Scientist: The target is a SUKH-3 domain-containing protein from Bacillota: MNISNIVLERLKNAGWYDGRTIQLDGVKKLLVSRGFELFGSAENFLKQYGMLEISFPDPNPSFNITEFIHFNPEIAMGDAIEKDYFEELEDSIREKVVVLGETARRNMFLVVTPSEKYYGYTEGCIVKYGDSTIEALETICLPKTPKRI

The starting binder is an antibody Fv: VH: EVQLVESGGGLVQPGGSLRLSCAASGFSFIDFHMNWVRQAPGKGLEWVGEIRYYWMGGTTHYAESVKGRFTISRDDSKNSLYLQMNSLKTEDTAVYYCARTPPRRRISYNPEYSKIPWGQGTTVTVSS VL: DIVMTQTPLSLSVTPGQPASISCKSSQSLQKYGNRNFLNWVLQKPGQSPQRLIYEASNRASGVPDRFSGSGSGTDFTLKISRVEAEDVGVYYCMQDLDNYTFGQGTKLEIK

A model of the two together, with the target as the first chain:
């Protein structure tokens, strides 16, 4: 239930603060134009965490990499990504999704469902980040190894 | 600069084993799929197999002609790709290349990912 | 396995003239909307292969605009608008929808 001090610090370093709320007018318009339906869980996440870019050294020394996560749907979608890219994911989990950003140094799309479940997705690979915003942020930003589905 | 260098090729008898290596540099190896492709003398390119990158579980996929005999592995901490070849046949004689492929959606964000870097190849000869 | 069939298997072309290579797949390569998972690869003499075209019609970085790809589903074409001496080599189509499969190759020569 509670966010860890490590993840909280990483969010704050990226520009998050308690009570943060950003304007979503442009992001909503873009998401709708790409065929997404913007439901409450997606809107709530983006209001608080939208446009943040998070970097930290990966804690696994064998990788010797800097982790990078962002919550910008426009960057994630680029010129080419629309809702139909996620059809196999949606069929597998039996819920619609909205893209929120990217994880794993832009290797995974971050998505959320109307029931506030968070997934990572690319090329038929599905991982579960959490059943709540806090759980997902912990999995992504500590990080923890997500479960594959 | 992206570099891929294969090694471990040589002459081996039918039924024998050989282990190929591919040393990678100049890119974040853990973020890419890696492939083995071979070319028999005077023949076309033949895909041998793929090992997917860390975030897709490092799963392996093989051409039917090598299933059960060849094993692909990678060591992301050493930026190295491997091909263990067992029960070798004369038809496995070829130049073996390693090649890097991106998660395919990433090309639109970085045009350099539209390239497929290949190594120079290492020659495996299977004959008695 | 998806089978890739190329025609012709050999071309002899006068410099400055166009060339065209056809590739057919045993099943549709279209997935994830209108994306077609078909590539064109060139292996020049004595060199490692290089990708020319990805997703049927997109030129890879650094590839001259005289190369163009078209097609969808199961039928694809590579065109070279004006063949140059440096274009000599073997051209392969390659699907990357389900694993990877190469066509037989088309040898392009200058006459």
């Amino acid at each position: 239930m509670n966010i860890s001090n490590i993840v909280l610090e990483r969010l704050k370093n990226a520009g998050w603060y308690d009570g943060r709320t950003i304007q979503l007018d442009g992001v909503k318009k873009l998401l709708v134009s790409r065929g997404f339906e913007l439901f409450g869980s997606a809107e709530n996440f983006l209001k608080q965490y939208g446009m943040l870019e998070i970097s930290f050294p990966d804690p696994n020394p064998s990788f010797n990499i800097t982790e990078f996560i962002h919550f910008n749907p426009e960057i994630a979608m680029g010129d080419a990504i629309e809702k139909d890219y996620f059809e196999e994911l949606e069929d597998s989990i039996r819920e619609k999704v909205v893209v929120l950003g990217e994880t794993a140094r832009r290797n995974m799309f971050l998505v959320v469902t109307p029931s506030e479940k968070y997934y990572g997705y690319t090329e038929g690979c599905i991982v579960k980040y959490g059943d709540s915003t806090i759980e997902a942020l912990e999995t992504i930003c500590l990080p923890k190894t997500p479960k594959r589905i | 600069e992206v570099q891929l260098v294969e090694s471990g090729g040589g002459l081996v008898q039918p039924g024998g084993s050989l282990r190929l290596s591919c040393a990678a540099s100049g890119f974040s190896f853990i973020d890419f799929h890696m492939n083995w492709v071979r070319q028999a003398p005077g023949k076309g390119l033949e895909w041998v197999g793929e090992i997917r990158y860390y975030w897709m579980g490092g799963t392996t996929h093989y051409a039917e002609s090598v299933k059960g005999r060849f094993t692909i592995s990678r060591d992301d901490s050493k930026n190295s790709l491997y091909l263990q070849m067992n029960s070798l046949k004369t038809e496995d004689t070829a130049v073996y290349y390693c090649a890097r492929t991106p998660p395919r959606r990433r090309i639109s964000y970085n045009p350099e990912y539209s390239k497929i870097p290949w190594g120079q190849g290492t020659t495996v000869t299977v004959s008695s | 396995d998806i089978v890739m069939t190329q025609t012709p298997l050999s071309l002899s072309v006068t410099p400055g003239q166009p060339a065209s290579i056809s590739c057919k797949s045993s099943q549709s390569l279209q997935k994830y909307g209108n994306r077609n998972f078909l590539n064109w690869v060139l292996q020049k003499p004595g060199q490692s292969p290089q990708r020319l075209i990805y997703e049927a019609s997109n030129r890879a970085s650094g590839v001259p605009d005289r190369f163009s790809g078209s097609g969808s589903g199961t039928d694809f074409t590579l065109k070279i608008s004006r063949v140059e001496a440096e274009d000599v080599g073997v051209y392969y189509c390659m699907q990357d929808l389900d694993n990877y499969t190469f066509g037989q190759g088309t040898k392009l020569e200058i006459k």

Where do they meet?

Colleague: The heavy chain covers target Phe63 and Ile65, the stretch from Glu102 to Phe109, and Thr122 to Cys125. Light CDR-L1 reaches target Tyr85 and Glu88. Numbering is sequential along each chain, with no antibody scheme. Every structure and effect here is computed, not measured.

Scientist: Does heavy R105H, in CDR-H3, do anything to binding at all?

Colleague: Yes, it is predicted to strengthen it, and becomes the running best. Histidine gives up arginine's salt bridge to target Glu102, but keeps the hydrogen bond to target Arg106's backbone and the contact with Phe109. It also rests against target Asn107, so a compact ring may fit better here.

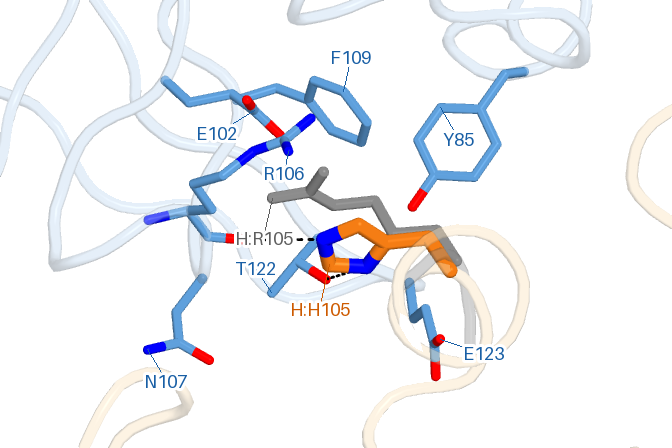
Heavy R105H near target Glu102, Arg106, Asn107 and Phe109, with the old side chain gray, the new orange and target residues blue. Dashes in these pictures mark polar contacts in a single prediction; some don't hold up in repeat predictions, and the text doesn't count them.

Scientist: Does heavy S28I, in CDR-H1, cost us anything in binding?

Colleague: No, it brings a large predicted gain and is carried forward. Serine has no lasting contact and isoleucine only grazes target Arg105, which hardly explains so much. Elsewhere, heavy His33 and Tyr53 gain hydrogen bonds to target Glu123 and Thr122 respectively, while heavy Arg104 loses its salt bridge to that glutamate. The interface may be settling differently.

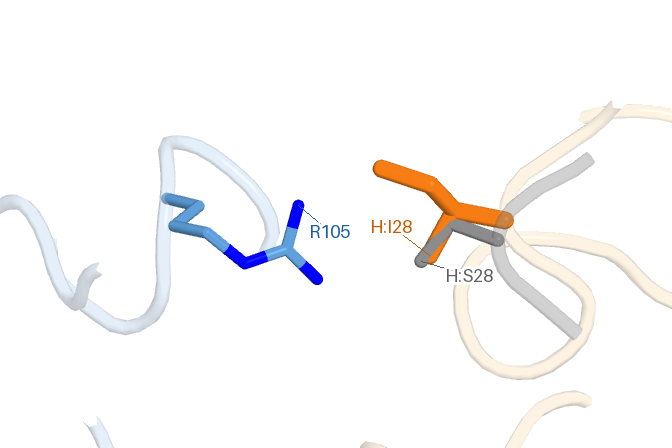
Heavy S28I beside target Arg105.

Scientist: If the binder carried heavy I28Y, would binding get stronger?

Colleague: No, it is predicted to weaken greatly, so isoleucine stays. Tyrosine lies against target Ile65 instead of brushing Arg105, and heavy Tyr53 loses its bond to target Thr122. The ring may be too bulky for the loop to sit as before.

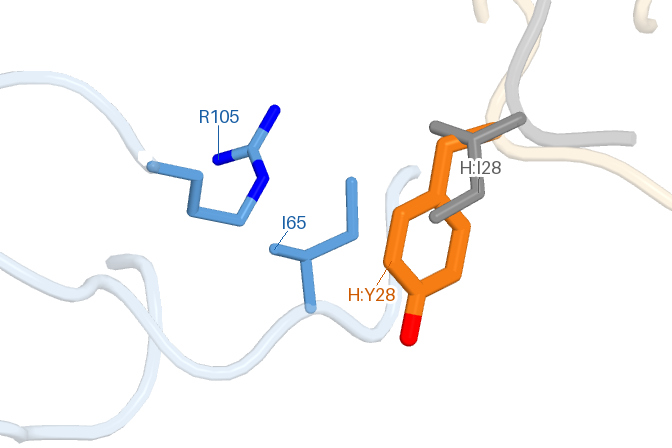
Heavy I28Y with target Ile65 and Arg105.

Scientist: Predict the outcome of heavy W55Y/light G33S on complex formation.

Colleague: It is predicted to be favoured, and both changes are kept. In CDR-H2, tyrosine preserves tryptophan's contacts with target Ala104, Asn107 and Met108 and adds a hydrogen bond to target Arg105. In CDR-L1, serine hydrogen-bonds to target Asp84, which glycine reaches through its backbone. Each brings a hydroxyl to a charged partner, but neither can be credited alone.

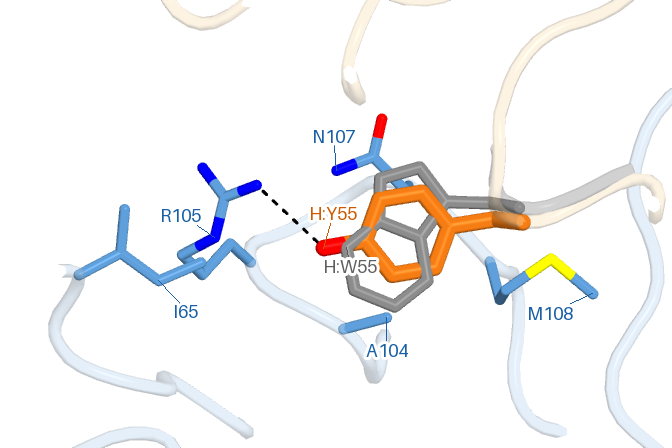
Heavy W55Y with target Ala104, Arg105, Asn107 and Met108.

Scientist: Tell me whether light Y100R leaves binding better or worse than the running best.

Colleague: Neither; predicted binding looks about equal, and tyrosine stays. Neither side chain at this CDR-L3 position holds a contact with the target, which may be why adding a charge matters so little.

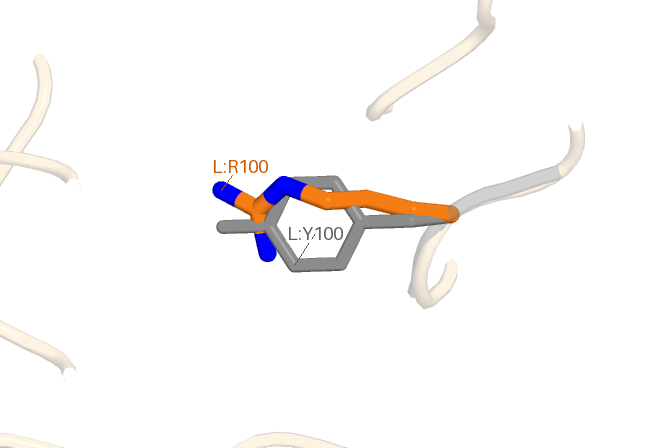
Light Y100R, with no target residue close enough to draw.

Scientist: Is this a worse binder after heavy Y53N?

Colleague: No, it is predicted to bind better, making it the new running best. This CDR-H2 tyrosine leans on target Asn107 and Thr122 and bonds to the former's backbone. Asparagine hydrogen-bonds to target Asn107 too, while neighbouring heavy Arg52 gains packing and a hydrogen bond at target Glu123. The shorter side chain may let the loop draw closer.

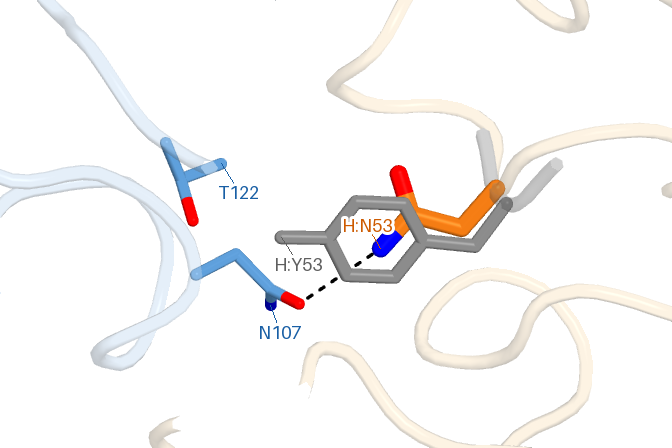
Heavy Y53N with target Asn107 and Thr122.

Scientist: Does light S33Y do anything to binding?

Colleague: Not really, it's predicted to be neutral, so serine remains. Tyrosine loses the side-chain hydrogen bond to target Asp84 but keeps the backbone one, suggesting that serine's hydroxyl is dispensable.

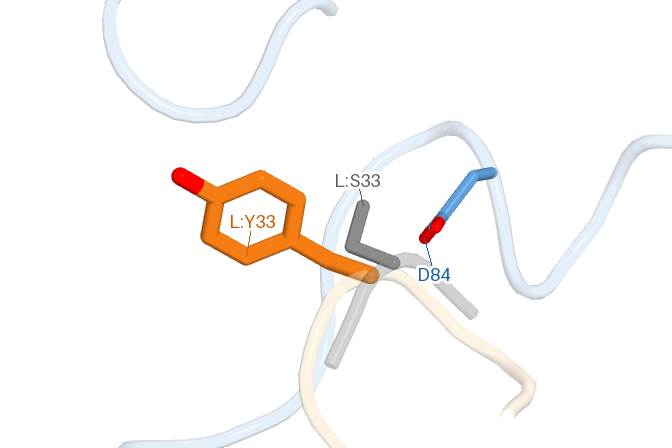
Light S33Y beside target Asp84.

Scientist: Does heavy Y55F/light Y32F cost us anything?

Colleague: No cost; modelled binding holds, though the pair isn't adopted. Heavy Phe55 stays against target Ala104 and Asn107, and touches target Arg105 instead of hydrogen-bonding to it. Light Phe32 lies along target Asp84 and Tyr85 just as tyrosine does. The rings seem to suffice without their hydroxyls.

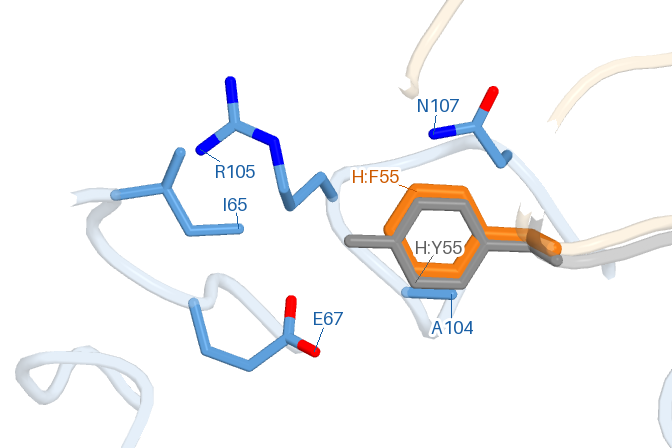
Heavy Y55F with target Ala104, Arg105 and Asn107.

Scientist: With heavy R106W, in CDR-H3, would binding get stronger?

Colleague: No, it is expected to stay about the same, and arginine is retained. Arginine hydrogen-bonds to target Asn107 and the backbone of target Arg105, but sits near the latter's positive charge. Tryptophan instead rests on target Arg106 and bonds to its backbone. The new contacts and relief from repulsion may offset the lost bonds.

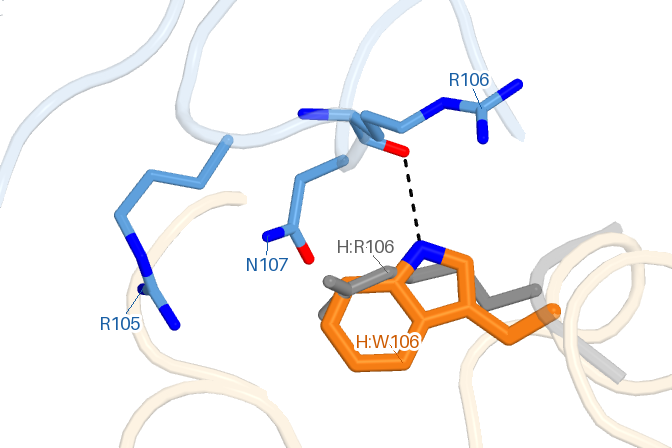
Heavy R106W with target Arg105, Arg106 and Asn107.

Scientist: What do you predict for complex formation with heavy I30Y, in CDR-H1?

Colleague: It is predicted to be disfavoured, so the change is dropped. Isoleucine makes a hydrophobic contact with target Phe63, whereas tyrosine only skims target Asp58, Ile65 and Arg105. The larger, more polar side chain apparently finds no equivalent seat.

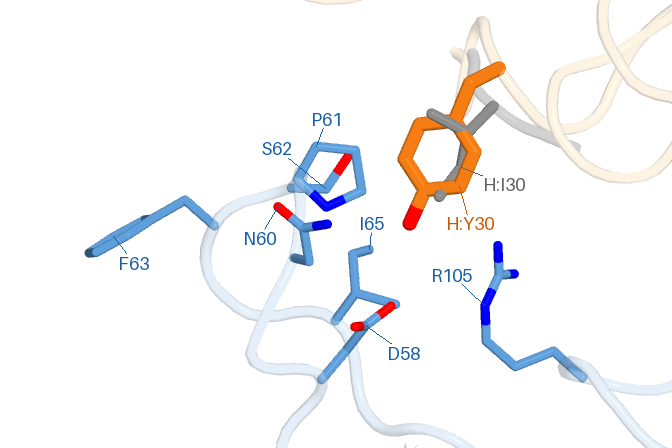
Heavy I30Y with target Asp58, Phe63, Ile65 and Arg105.

Scientist: Does heavy I30F/R52T leave binding better or worse than the running best?

Colleague: Worse, by prediction, and neither is kept. Phenylalanine retains the contact with target Phe63 and adds Ile65. Threonine loses arginine's whole hold on target Glu123, including a salt bridge, and heavy Asn53 loses its bond to target Asn107. Removing the arginine is a plausible cause, but this variant doesn't separate the changes.

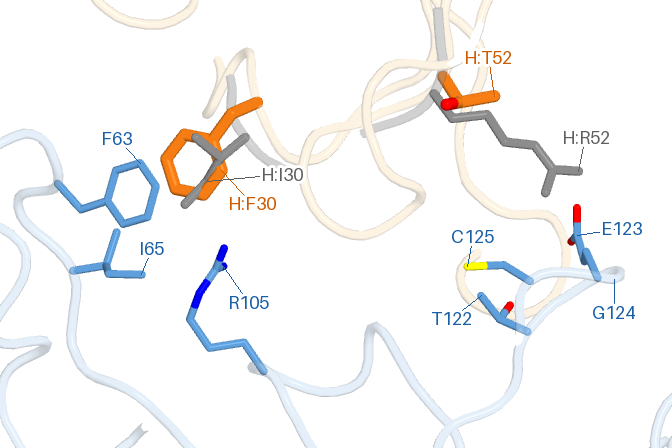
Heavy I30F/R52T with target Phe63, Ile65 and Glu123.

Scientist: Is the binder worse after heavy H105R?

Colleague: Yes, it is predicted to bind worse, so histidine stays. Arginine restores the salt bridge to target Glu102, but both it and neighbouring heavy Arg106 lose touch with target Asn107. As in the earlier swap, fit around that asparagine seems to outweigh the charge pair.

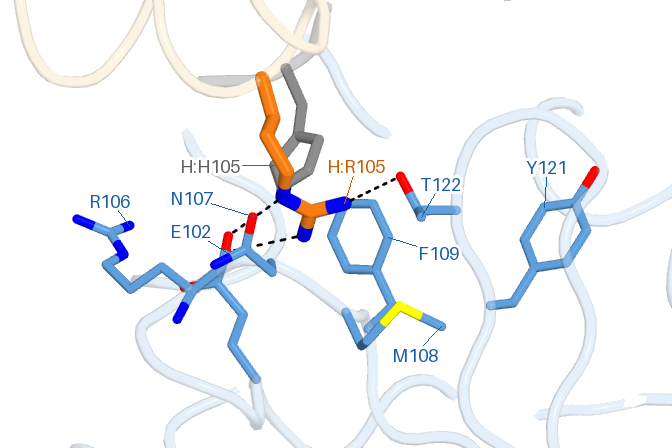
Heavy H105R with target Glu102, Arg106, Asn107 and Phe109.

Scientist: Does light Y32F do anything on its own?

Colleague: Not really, it's predicted to be neutral, and the running best is unchanged. Either ring sits against target Asp84 and Tyr85. This also suggests that heavy Y55F is about neutral in the earlier pair, with no gain masking a loss.

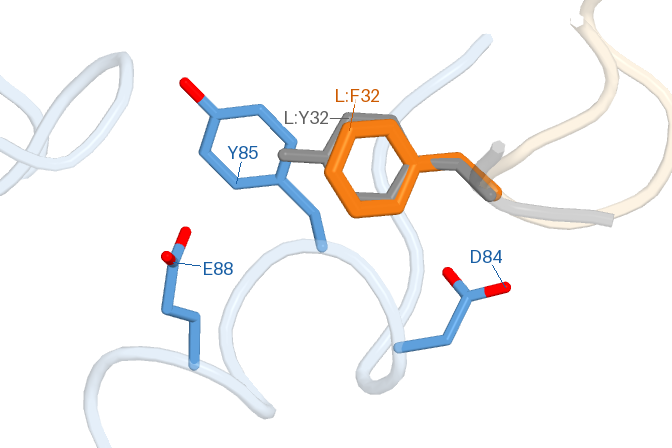
Light Y32F with target Asp84, Tyr85 and Glu88.

Scientist: Does heavy H105Y cost us any binding?

Colleague: Yes, predicted binding falls, and histidine is kept. Tyrosine shifts to target Ile81 and Tyr85, abandoning histidine's contacts with target Arg106, Asn107 and Phe109. Heavy His33 also loses its bond to target Glu123. A ring alone seems insufficient; this one is probably too large for histidine's niche.

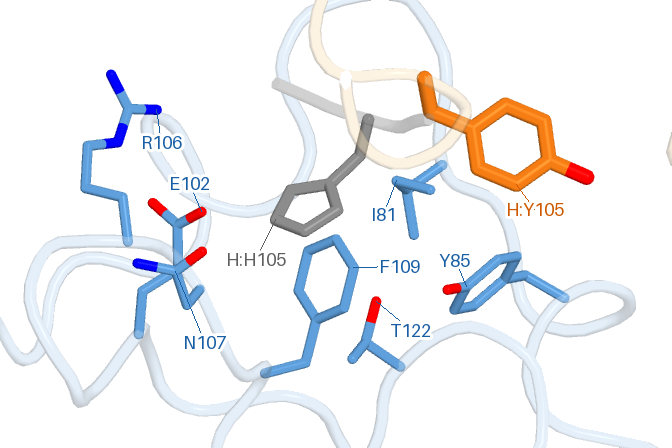
Heavy H105Y with target Ile81, Tyr85, Arg106, Asn107 and Phe109.

Scientist: Which design comes out best overall?

Colleague: The one with heavy S28I/Y53N/W55Y/R105H and light G33S. It is predicted to bind far better than the start, with a confidently modelled interface: VH: EVQLVESGGGLVQPGGSLRLSCAASGFIFIDFHMNWVRQAPGKGLEWVGEIRNYYMGGTTHYAESVKGRFTISRDDSKNSLYLQMNSLKTEDTAVYYCARTPPRHRISYNPEYSKIPWGQGTTVTVSS VL: DIVMTQTPLSLSVTPGQPASISCKSSQSLQKYSNRNFLNWVLQKPGQSPQRLIYEASNRASGVPDRFSGSGSGTDFTLKISRVEAEDVGVYYCMQDLDNYTFGQGTKLEIK

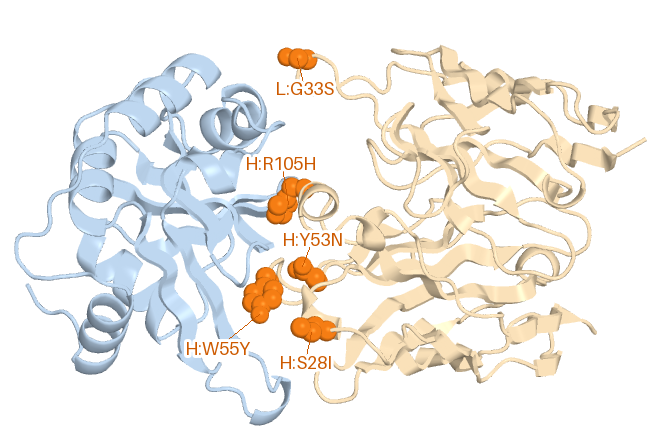
The final complex, with the target pale blue, the binder pale orange and side chains that differ from the start as orange spheres.

Scientist: So what does this target want from a binder?

Colleague: The predictions favour isoleucines at heavy 28 and 30, which in the final model meet target Ile65 and Phe63 respectively. Around target Asn107 they favour compact polar side chains: asparagine at heavy 53 and histidine at heavy 105. Heavy Arg52 and His33 hold target Glu123, while heavy Asp31 and light Lys31 pair with target Arg105 and Glu88, though no variant isolates those contributions.

Tyrosine and phenylalanine look interchangeable at heavy 55 and light 32, and heavy 106, light 33 and light 100 tolerate the alternatives tried against the running best. The predictions argue against tyrosine at heavy 28, 30, 53 or 105, against the heavy I30F/R52T pair, and against arginine at heavy 105, despite its salt bridge.